Researcher: What is the target?

Modeller: A bacterial O-methyltransferase, paired here with a nanobody. The structures and effects on binding are presumably reasonable guesses from prediction, and none is measured.

Researcher: The target sequence is: MDIVDPKIEGYLEHLLPPREPVVAEMEALAEKNHFPIIGPLVGRFLYQLTLIHHAARIAELGSGFGYSAYWFAKGLPKTGKVICTEGSADRIRQGVEFLRRAGLDRQVEFRQGDALQQITEADGLFDIIFCDIDKRSYPDALAIGLPLLRSGGLFIADNVLWSGRVTSSSDDPDTAGIQTFNKAIFSRPELTSAIIPLRDGVSVSIKR

The starting nanobody is: EVQLVESGGGLVQAGGSLRLSCVASGISSGYHAMAWYRQPPGNERDWVATIARGAKLYADSVKGRFTVSRDNAKNTLYLQMNSLEPEDTATYYCWDFREVIWGQGTLVTVSS

A model of the two together, with the target as the first chain:
């Protein structure tokens, strides 16, 4: 199920300025290898949120080869940091190389391992936590991430509409995980949440 | 029907201890991320402690004094509260992140 009419999505994509060569290369690599990335529409949205929020310290749960990390890091001050978590050593190596070529290596730190374990070992609170791990783990990501988010911070999750599968009953643990997460972010008294139907859906929750 | 029932609240003097229980019924004995919240009189519910995937996380105001734990065989979440202070006075609620449900709460009153 298309979340956004393909004609509307195509129109929005054509409005985008050309990406710098390293970003275009990341997008081409993802397409060639059929590796899911957030894409430039969501990427620019995350960049905008980083700027508006004046974020300085960001955690990514599930960074891949650093595509979303690029957009976050682009919005950070020189002293800011994106803590990237990724299980694959190969994707980390690719991400380190891409971010170095983008001139953003000082703003990014990759930590190999389970995203939820790695974030609990970090010092201090985050301004933004971005969740893009296995979808069945989204409720656990919320449980662990909320205590690590500062007051006024943003909890952001990708794929929260799951190609429309969230509208149907399912035995699929990934669909159930997203449905549970979506219910939780609207049920928690400390969160003000919205789901933006951009690509596969992006949730933005502001912690009181 | 999934239900969370808190117990163990009561009146205690400052410096005292209480142990709260949250019994879950109608769920599997799996590992659910769960949390304790508290609502002081006339205030919002505030986060106290979370147990998830072996991690135990605490609000700064209770760190070192409170311990969260769980007995999966009994589907019971615990909160051991030591060195209680009057500002710990609140109704304490448990929350299950998988079932997306609150318990009914148990009142803790800490007198000076």
């Amino acid at each position: 199920m298309d979340i956004v009419d393909p004609k509307i999505e195509g129109y929005l994509e054509h409005l985008l300025p050309p990406r710098e060569p390293v970003v275009a290369e990341m997008e081409a690599l993802a397409e060639k290898n059929h590796f899911p990335i957030i894409g430039p529409l969501v990427g620019r949205f995350l960049y905008q949120l980083t700027l508006i929020h004046h974020a300085a310290r960001i955690a990514e749960l599930g960074s891949g080869f650093g595509y979303s990390a690029y957009w976050f890091a682009k919005g950070l001050p020189k002293t800011g940091k994106v803590i990237c978590t990724e299980g694959s050593a190969d994707r980390i190596r690719q991400g380190v190389e891409f971010l170095r070529r983008a001139g953003l290596d000082r703003q990014v730190e990759f930590r190999q391992g389970d995203a939820l374990q790695q974030i609990t070992e970090a010092d201090g609170l985050f301004d933004i936590i971005f969740c893009d791990i296995d979808k069945r783990s989204y409720p656990d990501a919320l449980a662990i991430g909320l205590p690590l988010l500062r007051s006024g911070g943003l909890f952001i999750a990708d794929n929260v509409l799951w190609s429309g599968r969230v509208t149907s009953s399912s035995d699929d643990p990934d669909t159930a995980g997203i449905q549970t997460f979506n219910k939780a972010i609207f049920s928690r008294p400390e969160l003000t949440s919205a789901i933006i139907p951009l690509r596969d859906g992006v949730s933005v929750s502001i912690k009181r | 029907e999934v239900q969370l029932v808190e117990s163990g609240g009561g009146l205690v003097q400052a410096g005292g201890s209480l142990r709260l229980s949250c019994v879950a019924s109608g769920i599997s004995s799996g590992y659910h991320a769960m949390a304790w919240y508290r609502q002081p009189p006339g205030n919002e519910r505030d986060w106290v402690a979370t147990i998830a995937r072996g991690a135990k996380l605490y609000a700064d105001s209770v760190k070192g004094r409170f311990t969260v734990s769980r007995d999966n065989a009994k589907n019971t979440l615990y909160l051991q509260m030591n060195s209680l202070e009057p500002e710990d006075t609140a109704t304490y609620y448990c929350w299950d992140f998988r079932e997306v449900i609150w318990g009914q709460g148990t009142l803790v009153t800490v007198s000076s």

Where is the site?

Modeller: On a mostly helical surface, where the target's Leu142, Ala143, Ile144 and Pro147 form a nonpolar patch, with charged Asp114, Asp140, Arg188 and Glu190 nearby. Numbering is sequential along each chain, with no antibody scheme, so every residue we discuss above 112 is the target's and the rest are the binder's.

Researcher: The first trial puts valine in place of Arg53 in CDR2 and tryptophan in place of Phe97 in CDR3. Should I expect a boost in binding?

Modeller: No, expect a large decline. Arg53 forms salt bridges with the target's Asp114 and Asp140 and a hydrogen bond to Ser137, while valine makes no stable contact. Tryptophan keeps phenylalanine's packing on Leu142, Ala143 and Arg188 and adds Leu146 and Ala184. The lost charge pairing is a plausible cause, but neither mutation is isolated.

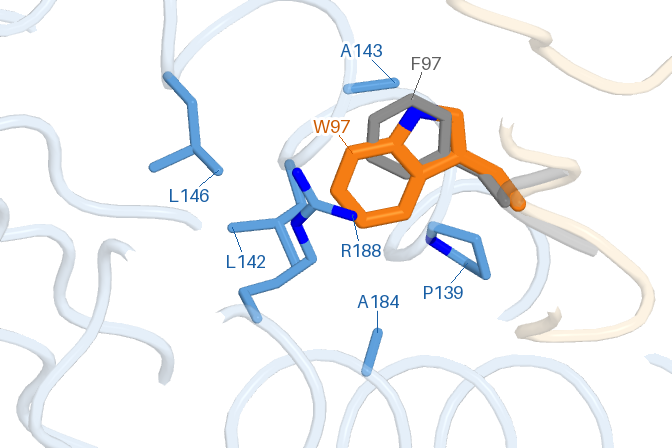
Tryptophan in place of Phe97 near Leu142, Ala143 and Arg188, with the old side chain gray, the new one orange and target residues blue. Here and below, any dashes link polar atoms that lie close in one sampled model; a bond that most other predictions lack is treated as absent in the text.

Researcher: Is tyrosine in place of Phe97 likely to be harmful to binding?

Modeller: No, it is likely neutral. The ring still rests on the target's Leu142 and Ala143, though it loses Arg188. The added hydroxyl seems tolerated, and the starting design remains the current lead.

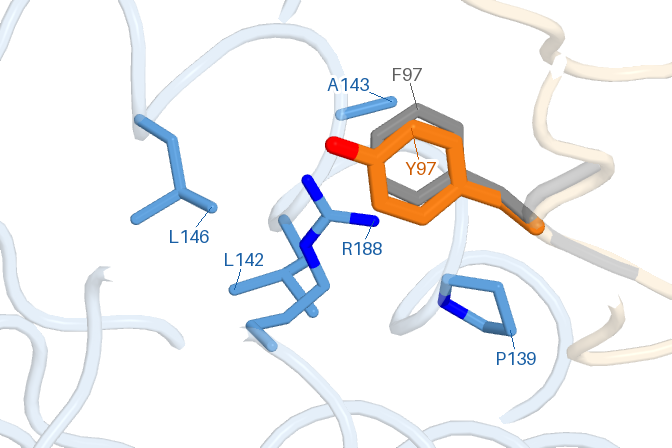
Tyrosine in place of Phe97, with the target's Leu142, Ala143 and Arg188.

Researcher: Tell me whether the variant with leucine in place of Phe97 gains or loses affinity.

Modeller: It is predicted to lose a great deal. Leucine touches the target's Pro139 and Ala143 but misses Leu142 and Arg188. The binder's Tyr37, Arg53 and Val100 also lose some packing. Being hydrophobic is apparently not enough here.

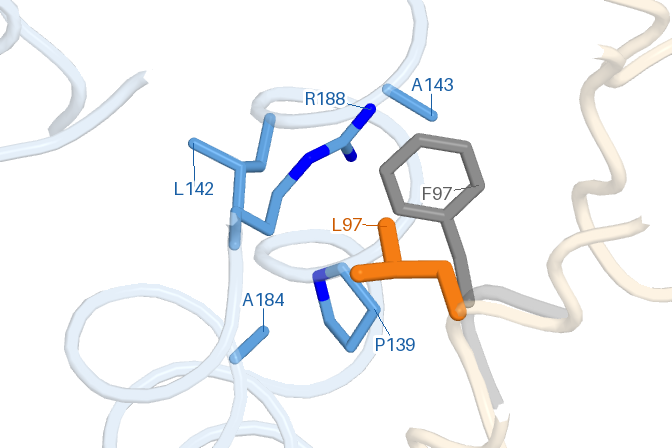
Leucine in place of Phe97, with the target's Pro139, Leu142 and Ala143.

Researcher: Does valine in place of Phe97 compromise recognition of the target?

Modeller: Yes, severely, in the prediction. Valine reaches only the target's Pro139. The binder's Ala33 gains contact with Asp140 and Leu57 trades Pro147 for Thr120, while Tyr37 loses its hydrogen bond to Glu190. I infer that the interface shifts without a broad ring to fill this space.

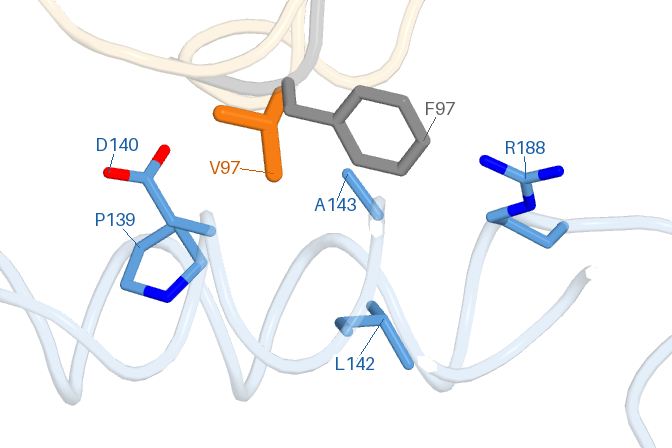
Valine in place of Phe97, with the target's Pro139, Leu142 and Ala143.

Researcher: Should I expect serine in place of Ala33 in CDR1, with tyrosine in place of Phe97, to boost binding?

Modeller: Yes, a boost is likely. Alanine only grazes the target's Asp140 and Ala143, whereas serine's hydroxyl hydrogen-bonds to Asp140. Tyr97 lies on Leu142 and Ala143, and the framework's Trp102 gains packing against Arg188. Since tyrosine alone is neutral, serine seems to make the difference, at least in its company. The current lead now carries both mutations.

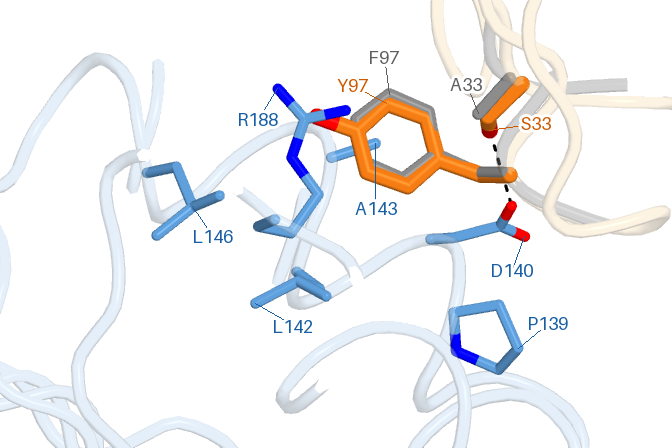
Serine in place of Ala33 and tyrosine in place of Phe97, with the target's Asp140, Leu142 and Ala143.

Researcher: Is serine in place of Thr50 in CDR2, with phenylalanine in place of Tyr97, likely to be harmful?

Modeller: Yes, likely harmful. Threonine packs against the target's Ala143, and serine, a methyl group smaller, hardly reaches it. Phenylalanine regains Arg188. The earlier tie between the rings points toward position 50, but that comparison lacks Ser33, so the blame is uncertain.

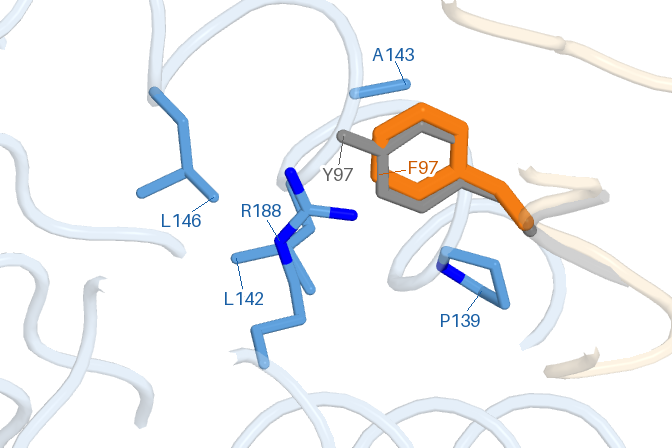
Phenylalanine in place of Tyr97, with the target's Leu142, Ala143 and Arg188.

Researcher: Tell me whether methionine in place of Thr50, with isoleucine in place of Arg98 in CDR3, gains or loses affinity.

Modeller: Predicted affinity falls sharply. Methionine extends from the target's Ala143 to Ile144. Arg98, which pairs with Asp140 in the starting design, only brushes Thr180 in the current lead, and isoleucine packs on Pro139 instead. However, the binder's Arg53 loses Ile144 and Tyr97 loses Leu142. The new contacts may displace better ones, though I cannot separate the mutations.

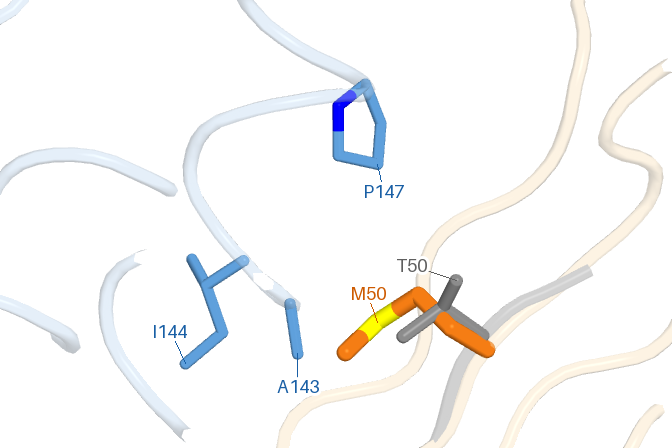
Methionine in place of Thr50, with the target's Ala143, Ile144 and Pro147.

Researcher: Does aspartate in place of Thr50 compromise recognition?

Modeller: Yes, it is predicted to do so badly. No reliable binding arrangement emerges, so there are no new contacts to read. Threonine faces the target's nonpolar Ala143, where burying a carboxylate without a partner would probably be costly.

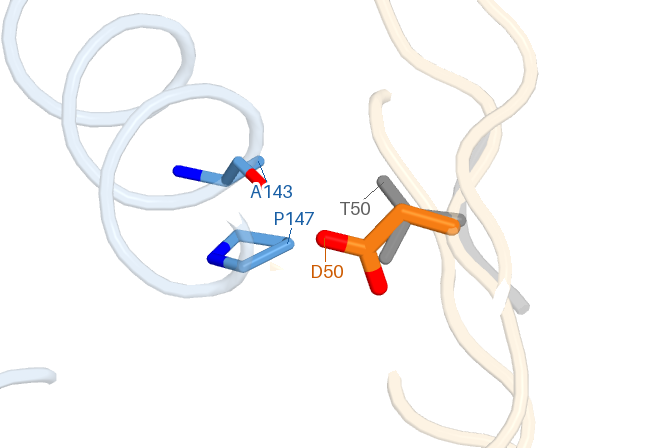
Aspartate in place of Thr50, with the target's Ala143 and Pro147.

Researcher: Should I expect isoleucine in place of Thr50 to boost binding?

Modeller: No, expect a steep decline. Isoleucine keeps the target's Ala143 and adds Pro147, but the binder's Arg53 loses packing on Ile144, Trp95 on Arg188, and Tyr97 on Leu142. Taken together, the variants suggest a snug space suited to a neutral side chain of threonine's size.

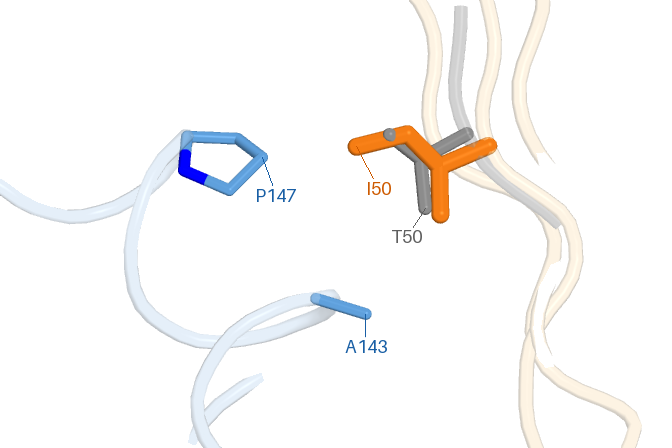
Isoleucine in place of Thr50, with the target's Ala143 and Pro147.

Researcher: Is tyrosine in place of Trp95, with lysine in place of Tyr97, both in CDR3, likely to be harmful?

Modeller: Yes, likely very harmful, and the nanobody's placement becomes uncertain. In the current lead, Trp95 covers the target's Ala184, Ser187 and Arg188, while Tyr97 covers Leu142 and Ala143. Shrinking one ring and swapping the other for a charge could each contribute.

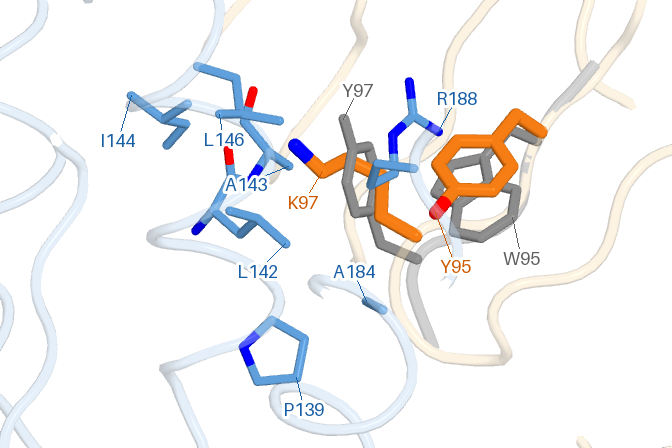
Tyrosine in place of Trp95 and lysine in place of Tyr97, laid onto the earlier design's pose near the target's Leu142, Ala143 and Arg188.

Researcher: Tell me whether arginine in place of Tyr97 gains or loses affinity.

Modeller: It is expected to lose heavily, with no dependable model of the complex. This mutation comes alone, so position 97 is responsible. A flexible, positive side chain presumably cannot replace a ring on the target's Leu142 and Ala143, particularly near Arg188.

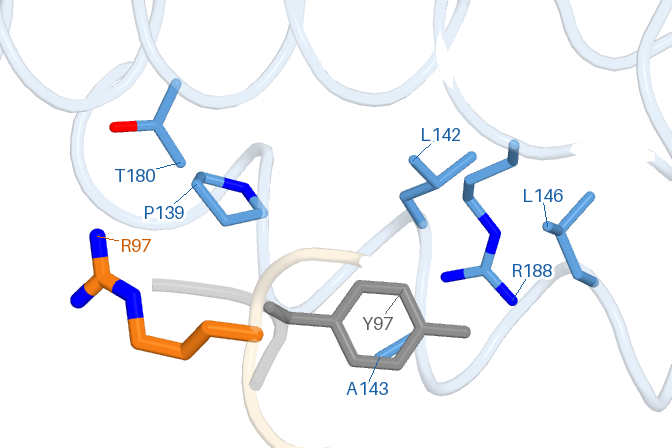
Arginine in place of Tyr97, with the target's Leu142, Ala143 and Arg188.

Researcher: Does arginine in place of Ser33, with aspartate in place of Tyr97, compromise recognition?

Modeller: Yes, predicted recognition suffers greatly, and the docking is again unresolved. The pair removes the hydroxyl that bonds to the target's Asp140 and the ring that covers Leu142 and Ala143. Either loss could matter.

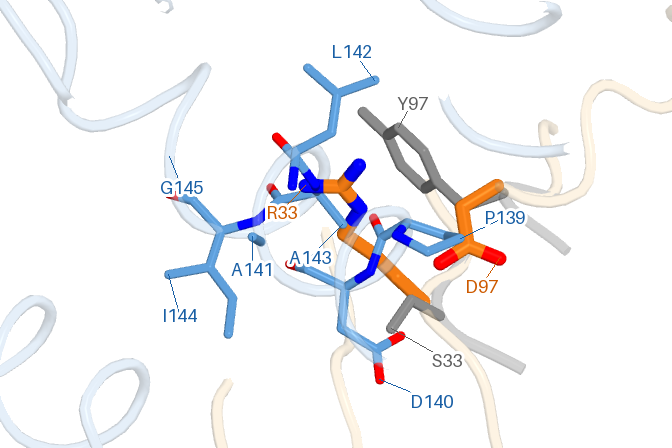
Arginine in place of Ser33 and aspartate in place of Tyr97, laid onto the earlier design's pose near the target's Asp140, Leu142 and Ala143.

Researcher: Should I expect tyrosine in place of Arg53 to boost binding?

Modeller: No, expect a decline. Tyrosine keeps the packing on the target's Leu116 and Ile144 and hydrogen-bonds to Asp114. It gives up the salt bridges to Asp114 and Asp140 and the bond to Ser137. As with valine, this acidic corner appears to prefer a long, positive side chain.

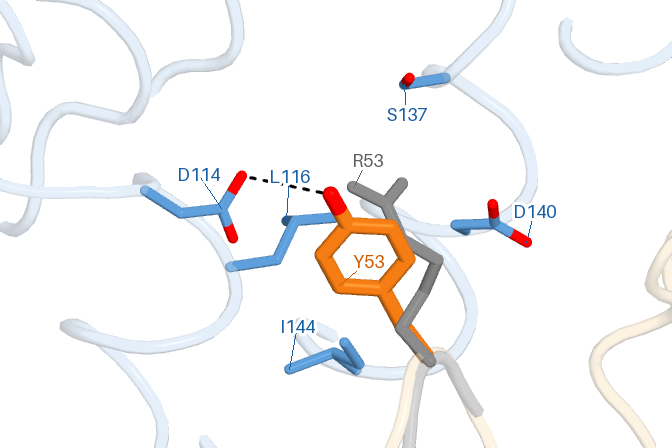
Tyrosine in place of Arg53, with the target's Asp114, Leu116, Ser137 and Asp140.

Researcher: Is alanine in place of Ser33, with phenylalanine in place of Ala55 in CDR2, likely to be harmful?

Modeller: Yes, likely harmful. Ala55 scarcely meets the target's Thr120, while phenylalanine packs against Gln117, Thr120 and Ile144. But the binder's Arg53 loses Ile144, and Ala33 cannot make serine's hydrogen bond to Asp140. That fits serine being useful and leaves phenylalanine's own effect unknown.

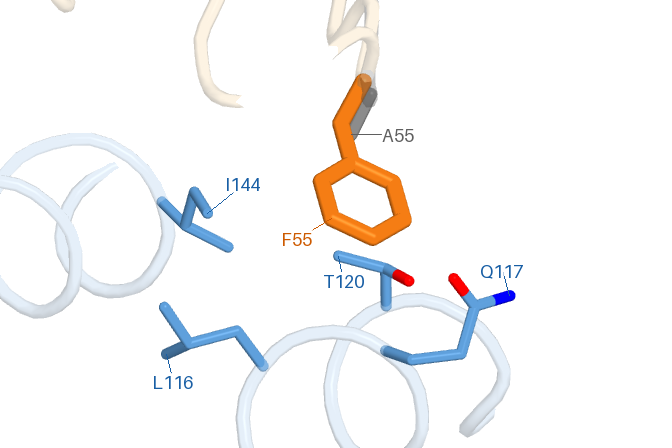
Phenylalanine in place of Ala55, with the target's Gln117, Thr120 and Ile144.

Researcher: Tell me whether arginine in place of Ser33, with lysine in place of Arg98, gains or loses affinity.

Modeller: A large loss is predicted, with no trustworthy placement. Lysine keeps the charge at a position that only skims the target's Thr180, so I suspect arginine is too bulky for serine's spot beside Asp140. Arg33 never appears alone, however, so that remains an inference.

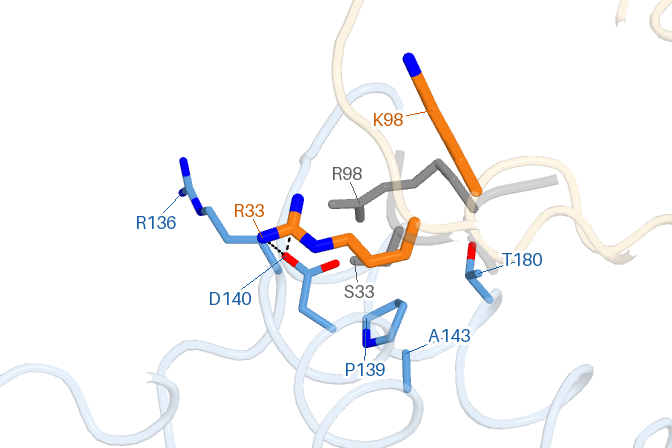
Arginine in place of Ser33 and lysine in place of Arg98, with the target's Pro139, Asp140 and Thr180.

Researcher: Does histidine in place of Arg98 compromise recognition?

Modeller: No, predicted recognition improves. Where arginine makes only glancing contact with the target's Thr180, histidine packs against Pro139 and hydrogen-bonds to Asp140. Its compact, polar ring seems to suit both neighbours. This mutation joins the current lead.

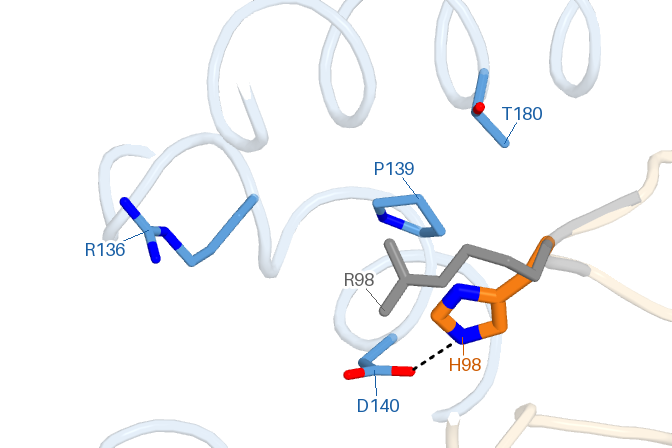
Histidine in place of Arg98, with the target's Pro139, Asp140 and Thr180.

Researcher: Which design is best overall?

Modeller: The one carrying Ser33, Tyr97 and His98. It is predicted to bind far better than the starting design, with a confidently modelled interface.

Its sequence is: EVQLVESGGGLVQAGGSLRLSCVASGISSGYHSMAWYRQPPGNERDWVATIARGAKLYADSVKGRFTVSRDNAKNTLYLQMNSLEPEDTATYYCWDYHEVIWGQGTLVTVSS

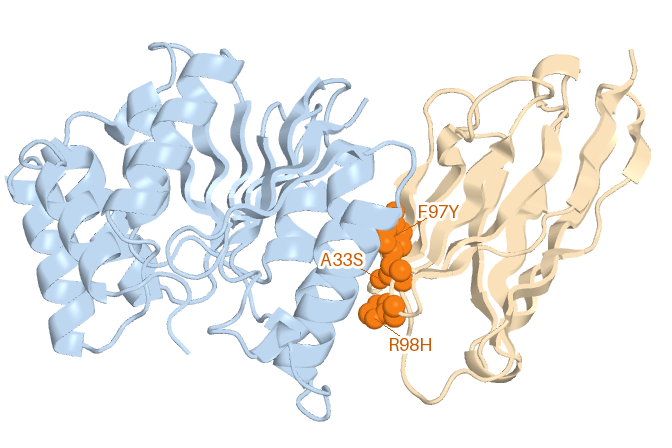
The whole final complex, with the target pale blue, the binder pale orange and the side chains that differ from the start as orange spheres.

Researcher: What does this target want from a binder?

Modeller: The predictions favor an aromatic ring, tyrosine or phenylalanine, at binder position 97 over the target's Leu142 and Ala143, and threonine at 50 against Ala143. Around the target's Asp140 they favor polar partners: a small serine at 33, histidine at 98, and arginine at 53, which also reaches Asp114.

Other binder contacts persist, though none is tested alone. Trp47, Ala52 and Leu57 cover the target's Ile144 and Pro147. Tyr37, Trp95 and Trp102 gather around Arg188, Val100 meets Lys183 and Ala184, and Glu44 and Arg45 meet Arg208.

The predictions argue against aliphatic or charged side chains at 97, extra bulk or negative charge at 50, losing the positive charge at 53, and probably arginine at 33. They also discourage adding contacts at the expense of those that neighbouring residues already make.